Designing a minibinder for an HPr family phosphocarrier protein

The starting design is a 72-residue minibinder that lays two helices and a loop against an HPr family phosphocarrier protein from Anaerostipes.

Target sequence: MVKKTIQLDTVEDVKTFAAAAGRYDGSVDLKSDRYVINAKSILGIFSLNISHPLELQIEPEKSDYGKFLEEIDEYIIG

Starting design: SYIYSRQELEELLAEEKEEKREEYRRLARETRSREAARRYRRAARNLDRDVENIIERNVRSQAARAAAEAAN

Computed backbone of the complex, before any changes:
Amino acid sequence: MVKKTIQLDTVEDVKTFAAAAGRYDGSVDLKSDRYVINAKSILGIFSLNISHPLELQIEPEKSDYGKFLEEIDEYIIG
Amino acid sequence: SYIYSRQELEELLAEEKEEKREEYRRLARETRSREAARRYRRAARNLDRDVENIIERNVRSQAARAAAEAAN
């Protein structure tokens, strides 16, 4: 499992991120405090407190992992 | 940092809510478990309330973040 810190500031950021996650064949989760949700779900993302950085958890076993990382690179802050 | 409006969030989540409601209704039709079907139908009925709570929490969190940034 790969972990990244991300920040999603706008509605468009969330839409673009969730679409990229939806295209990825593997598991993608977001964690904030004690809550973990499926990053492919816009409702799930907004159920977290997105005003703060989130922990992105990726299972990297799929061939499209590198493409996914490129698509979301602008949101990674640490 | 950008603070998205309540209206923008409401509009986005209205679309997502109806997609999710349709998903719950489909799952209720497809499951062979009467108990699971009842849970899916209840989830579909609760979506309006659940999404309103999500919106309110997010609006509050943005206001708190903006206030903290202004204090610095």

On the binder's first helix, Leu9, Leu12, Leu13, Glu16 and Lys20 cover a mostly hydrophobic target patch formed by Val11, Lys15, Ile42, Leu43 and Phe46. Tyr4, in the binder's loop, rests against target Thr10, Val11 and Phe46. From the second helix, Ile54 meets target Phe46 and Ser47, while Arg57, Asn58, Ser61 and Arg65 supply polar bonds.

All structures and binding outcomes here are computed, and none has been checked by experiment. Each step makes one or two replacements in the parent sequence, meaning the best binder design so far.

1. What does L13K do to binding? Prediction: It is predicted to impair binding severely. Binder Leu13, on the first helix, lies against target Leu43, and with lysine there the binder has no reliable placement. A likely reason is the cost of bringing a charge into a hydrophobic patch.

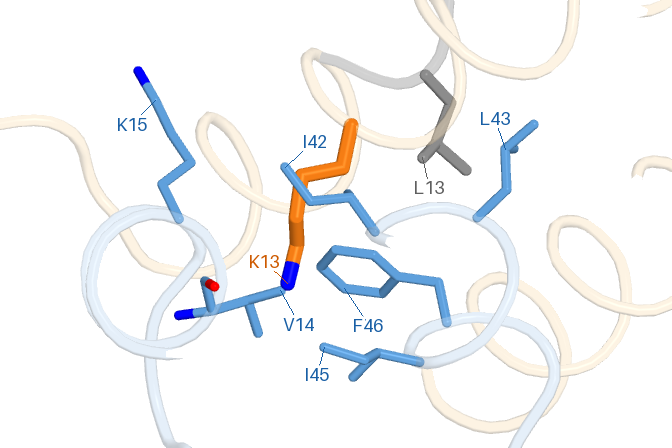
L13K, overlaid on the parent's pose near target Ile42, Leu43 and Phe46, with the old side chain gray, the new one orange and target residues blue. Dashes in these pictures mark polar contacts in a single prediction; some don't hold up in repeat predictions, and the text doesn't count them.

2. How do L12H and R65H fare together? Prediction: A large loss of binding is expected. Binder Leu12 nestles among target Val11, Lys15, Ile42 and Phe46, while Arg65 forms a salt bridge with target Asp9 and a hydrogen bond to the Ser51 backbone. The variant's pose is uncertain. Histidine is more polar than leucine and shorter than arginine, so either replacement could be responsible.

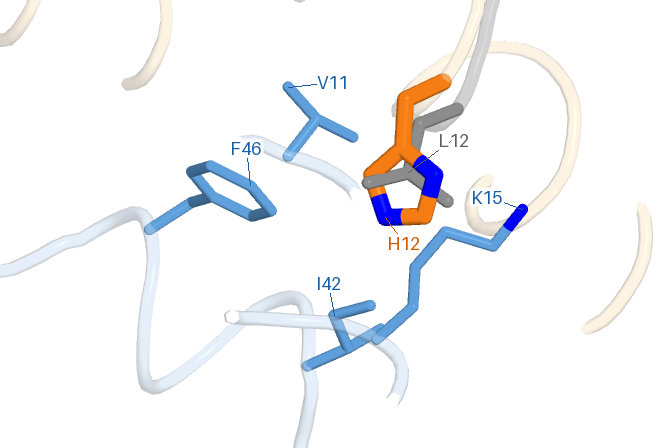
L12H beside target Val11, Lys15, Ile42 and Phe46.

3. What follows from L12I with N58F? Prediction: The pair is predicted to impair binding. No dependable pose emerges. Isoleucine branches closer to the backbone and may fit Leu12's site poorly, while phenylalanine cannot make the hydrogen bond from binder Asn58 to the target Phe46 backbone. Their effects cannot be separated.

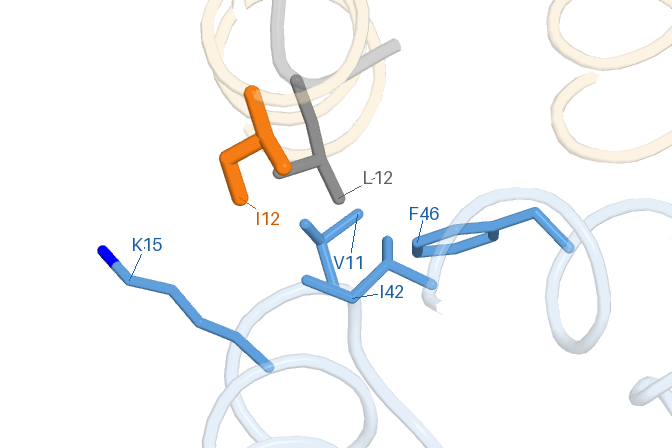
L12I among target Val11, Lys15, Ile42 and Phe46.

4. What is the effect of I54M? Prediction: Binding is predicted to improve, and this variant becomes the parent sequence. Like isoleucine, methionine lies against target Phe46 and Ser47. Nearby, binder Arg57 gains a hydrogen bond to the target backbone at Phe46, and Asn58 gains them at Leu48 and Ile50, although binder Leu13 leaves target Leu43. The flexible, unbranched side chain may let the second helix settle more comfortably.

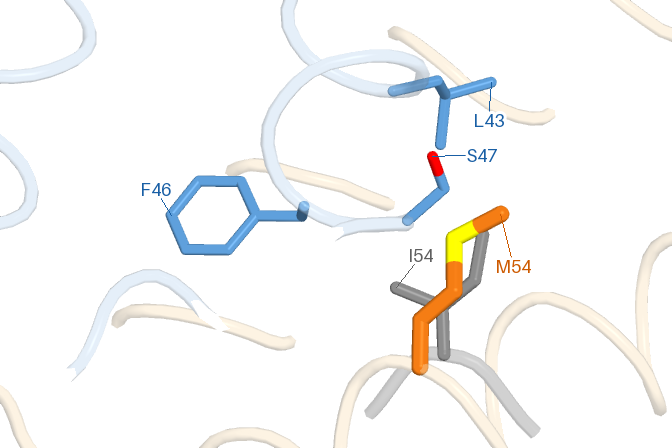
I54M with target Leu43, Phe46 and Ser47.

5. How does binding respond to K20R and R65M? Prediction: These replacements are expected to impair it. Binder Arg20 keeps lysine's contact with target Leu43 and adds a hydrogen bond to Ser41. Binder Met65 touches target Ser51 and His52 but gives up the Asp9 salt bridge and the bond to the Ser51 backbone. Those polar losses plausibly outweigh the gains, though neither replacement is tested alone.

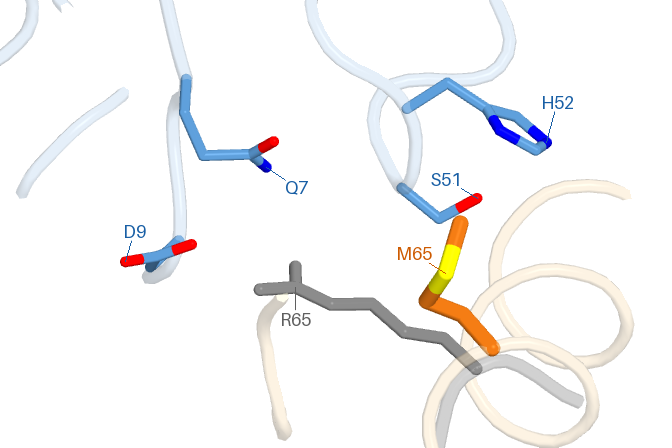
R65M near target Asp9, Ser51 and His52.

6. What happens with N58S and R65F? Prediction: Modelled binding falls sharply. In the parent sequence, Asn58 bonds to the target backbone at Phe46, Leu48 and Ile50, and Arg65 pairs with target Asp9. The variant cannot be placed with confidence. Serine may be too short for those bonds and phenylalanine cannot form a salt bridge, so the second helix may lose both supports.

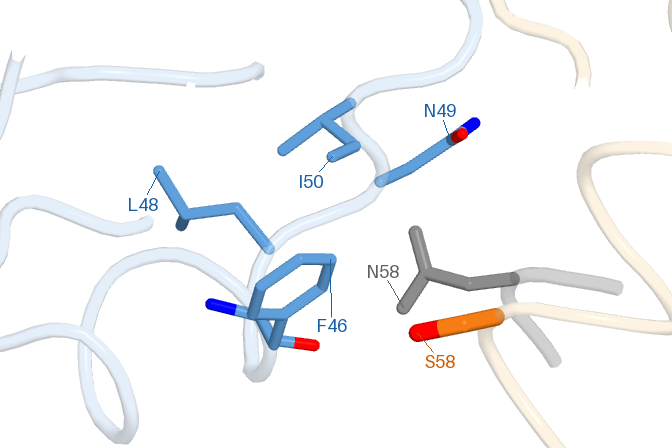
N58S alongside target Phe46, Leu48, Asn49 and Ile50.

7. What do Y4S and E16Q do together? Prediction: They are predicted to impair binding. Binder Tyr4 covers target Thr10 and Val11, whereas the small serine makes no lasting contact. Gln16 still lies against target Ile42 and Leu43. Binder Glu8 picks up target Val11, but Ile3 loses target Asp9, and Asn58 its bond to target Leu48. The missing ring is the more visible cause, though removing glutamate's charge may also matter.

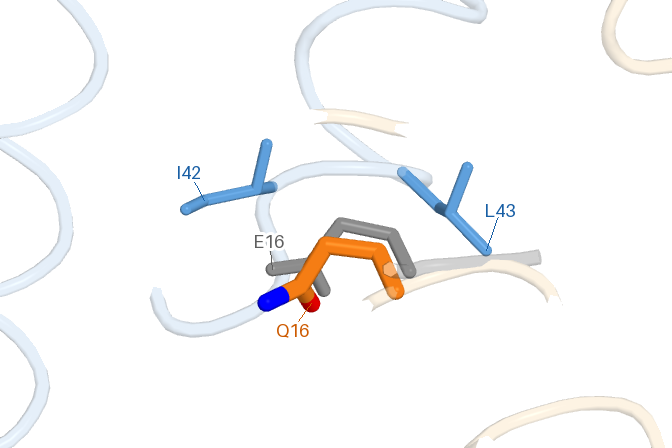
E16Q next to target Ile42 and Leu43.

8. What comes of N58L with S61K? Prediction: The pair is predicted to improve binding, and both replacements enter the parent sequence. Binder Leu58 trades asparagine's hydrogen bonds for packing against target Phe46. Lys61 only grazes target Ile50 and Ser51, whereas serine bonded to Asn49. The binder also shifts: its Tyr4 moves from target Thr10 to Glu12, its Leu9 moves from Phe46 to Val11, its Leu13 regains Leu43, and its Ile3 leaves Asp9. Covering an aromatic ring with leucine may be worth more than polar bonds that compete with water, but the gain belongs to the pair.

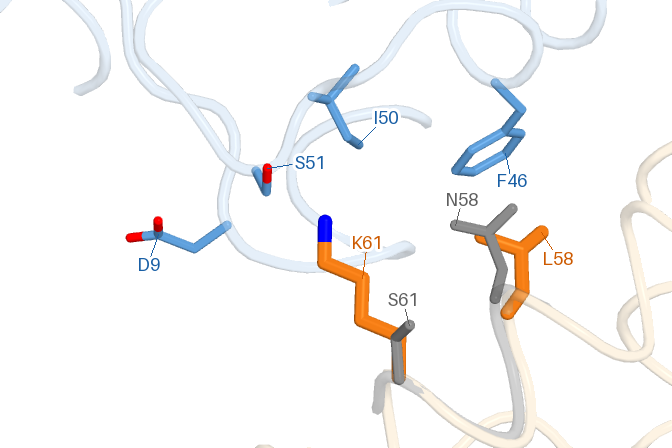
N58L and S61K near target Asp9, Phe46, Ile50 and Ser51, with the old binder overlaid on the new pose.

9. How do Y4F and L58I affect binding? Prediction: They are expected to impair it greatly. Binder Tyr4 contacts target Val11 and Glu12, and Leu58 contacts target Phe46, but the variant has no trustworthy pose. Both replacements look conservative, which suggests that tyrosine's hydroxyl, leucine's shape or both matter.

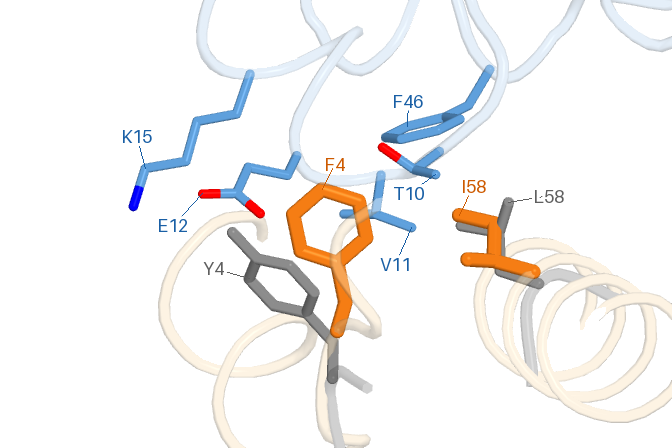
Y4F and L58I, overlaid on the parent's pose, with target Val11, Glu12, Lys15 and Phe46.

10. What does K17P do? Prediction: It is predicted to impair binding severely. Binder Lys17 only brushes target Leu43, and proline makes no stable contact. Yet neighbouring Glu16 loses its packing on target Ser41 and Ile42 and its bond to the Ile42 backbone. New contacts from binder Glu35 to target Arg34 and binder Arg39 to target Tyr35 do not compensate. Proline lacks the backbone hydrogen that a helix needs, so it probably distorts the first helix.

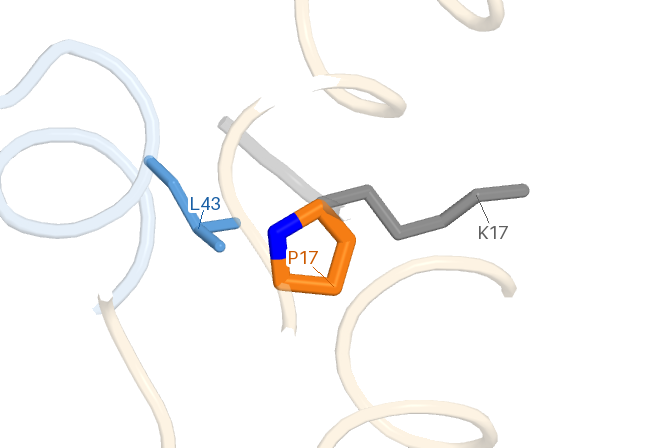
K17P near target Leu43.

11. How does L12F fare? Prediction: Computed binding is far weaker. Binder Leu12 now sits against target Lys15 and Ile42, and phenylalanine leaves the pose unresolved. Hydrophobic character alone seems insufficient here, as the rigid ring may be too bulky for the site.

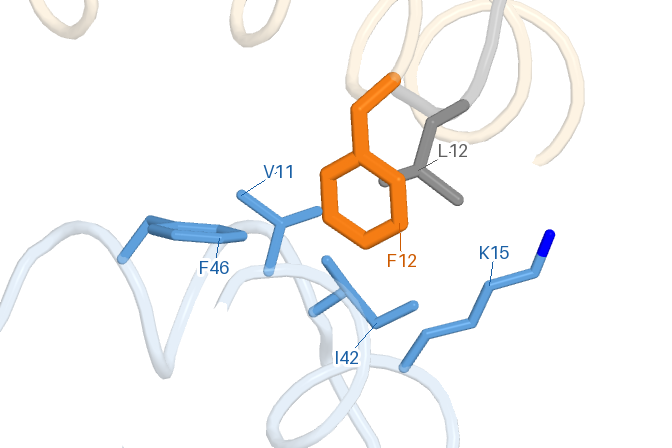
L12F amid target Val11, Lys15, Ile42 and Phe46.

12. What results from Y2H with L13W? Prediction: The combination is predicted to impair binding greatly. Tyr2, in the binder's loop, hardly reaches target Glu12, whereas Leu13 rests on target Leu43 and Phe46. No convincing pose remains. Crowding by tryptophan is the likelier explanation, although histidine may contribute.

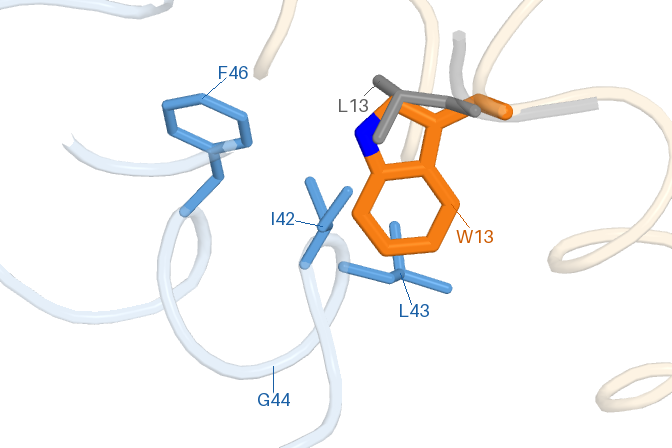
L13W, overlaid on the parent's pose, beside target Ile42, Leu43 and Phe46.

13. What about Y2N with L12I? Prediction: A steep drop in binding is expected. Binder Asn2 engages target Glu12 more than tyrosine does, through packing and a backbone hydrogen bond. Ile12, however, keeps target Ile42 and loses Lys15. Together with step 3, this suggests that position 12 prefers leucine's shape, though L12I is never tested alone.

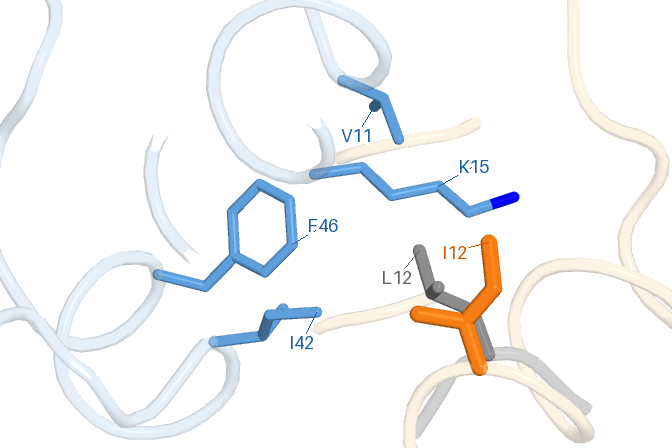
L12I facing target Val11, Lys15, Ile42 and Phe46.

14. How does binding respond to Y2R and A43G? Prediction: It is predicted to improve, so the parent sequence takes on both. Binder Arg2, like tyrosine, only skims target Glu12. Position 43, on the binder's second helix, has no persistent target contact before or after, and Leu13 loses target Phe46. These contacts do not explain the gain.

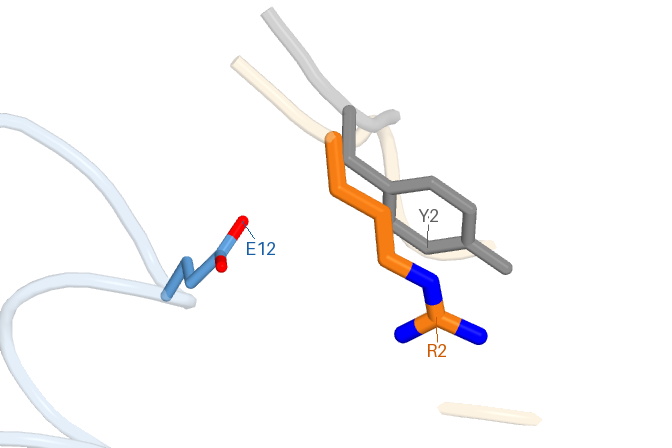
Y2R near target Glu12.

15. What is the effect of K17R with R65Y? Prediction: The pair is expected to impair binding. Binder Arg17 stays as marginal to target Leu43 as lysine is. Arg65 by now leans on target Thr10, and tyrosine holds no lasting contact in its place. Losing arginine's reach or charge may account for the decline, but the two replacements are not separated.

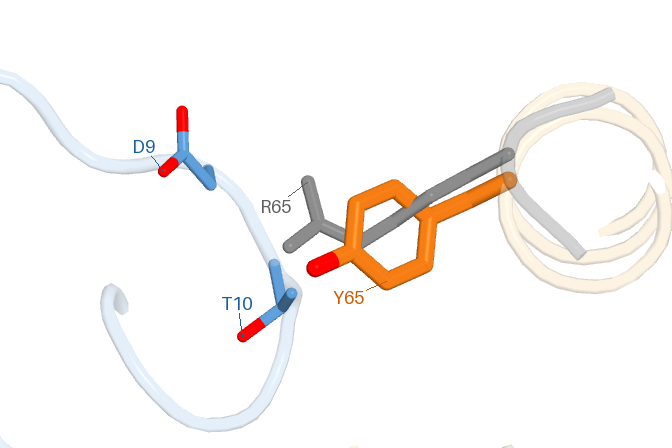
R65Y beside target Asp9 and Thr10.

16. What happens with E16L and M54F? Prediction: Modelled binding is heavily impaired. Binder Glu16 lies along target Ser41, Ile42 and Leu43, hydrogen bonding to the serine and to the backbone of the other two. Met54 fits against target Leu43, Phe46 and Ser47. The variant's placement is uncertain. Leucine cannot make glutamate's bonds, and phenylalanine lacks methionine's flexibility, so either could be costly.

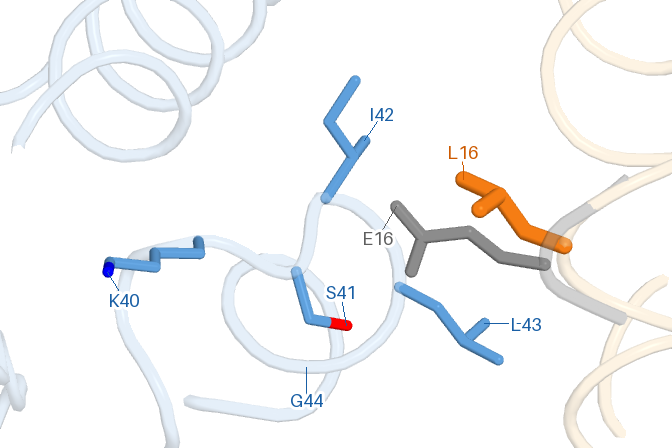
E16L, overlaid on the parent's pose, with target Ser41, Ile42 and Leu43.

17. What does Y4N do to binding? Prediction: It is predicted to impair binding severely. Binder Tyr4 spans target Val11, Glu12 and Lys15, and with asparagine no reliable pose is found. A small polar side chain probably cannot replace the ring's broad surface, a reading that also fits step 7.

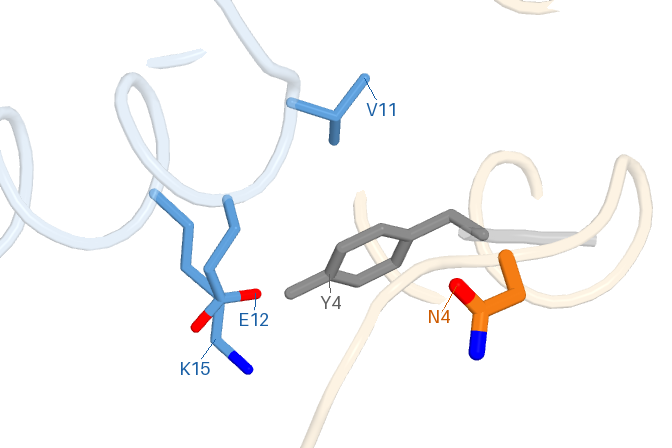
Y4N next to target Val11, Glu12 and Lys15.

The best design comes from step 14 and carries Y2R, A43G, I54M, N58L and S61K. It is predicted to bind far better than the starting design, and its interface is modelled with confidence.

Final design: SRIYSRQELEELLAEEKEEKREEYRRLARETRSREAARRYRRGARNLDRDVENMIERLVRKQAARAAAEAAN

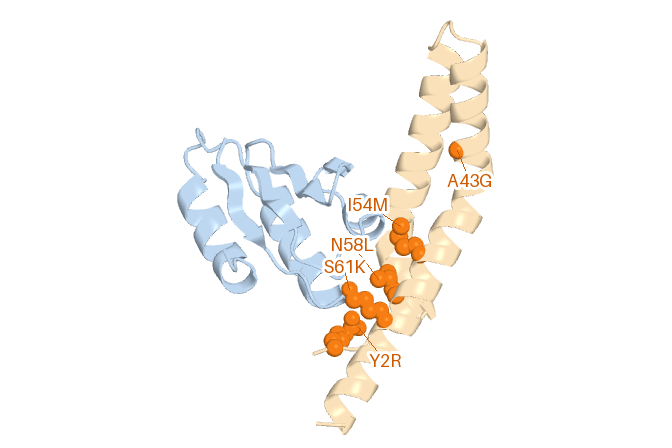
The final complex, with the target pale blue, the binder pale orange and side chains that differ from the start as orange spheres.

For this target, the predictions favor closely fitted hydrophobic side chains over its Val11, Ile42, Leu43 and Phe46. The binder's first helix supplies leucines at 9, 12 and 13. Its second helix does best with flexible methionine at 54 and leucine at 58, the latter introduced together with Lys61. In the loop, tyrosine at 4 is preferred over every alternative tried.

Around that core, the favored design keeps Glu16 for hydrogen bonds to target Ser41 and the adjoining backbone, and Arg57 for the backbone of target Phe46. The binder's long polar Lys20, Gln62 and Arg65 rest on target Leu43, Val11 and Thr10, respectively.

The predictions argue against lysine at binder position 13, a bulky ring at 12, a small polar residue at 4 and proline within the first helix. Paired replacements also caution, less directly, against isoleucine at 12 or 58, aromatic rings at 13 or 54, and giving up Glu16 or Arg65.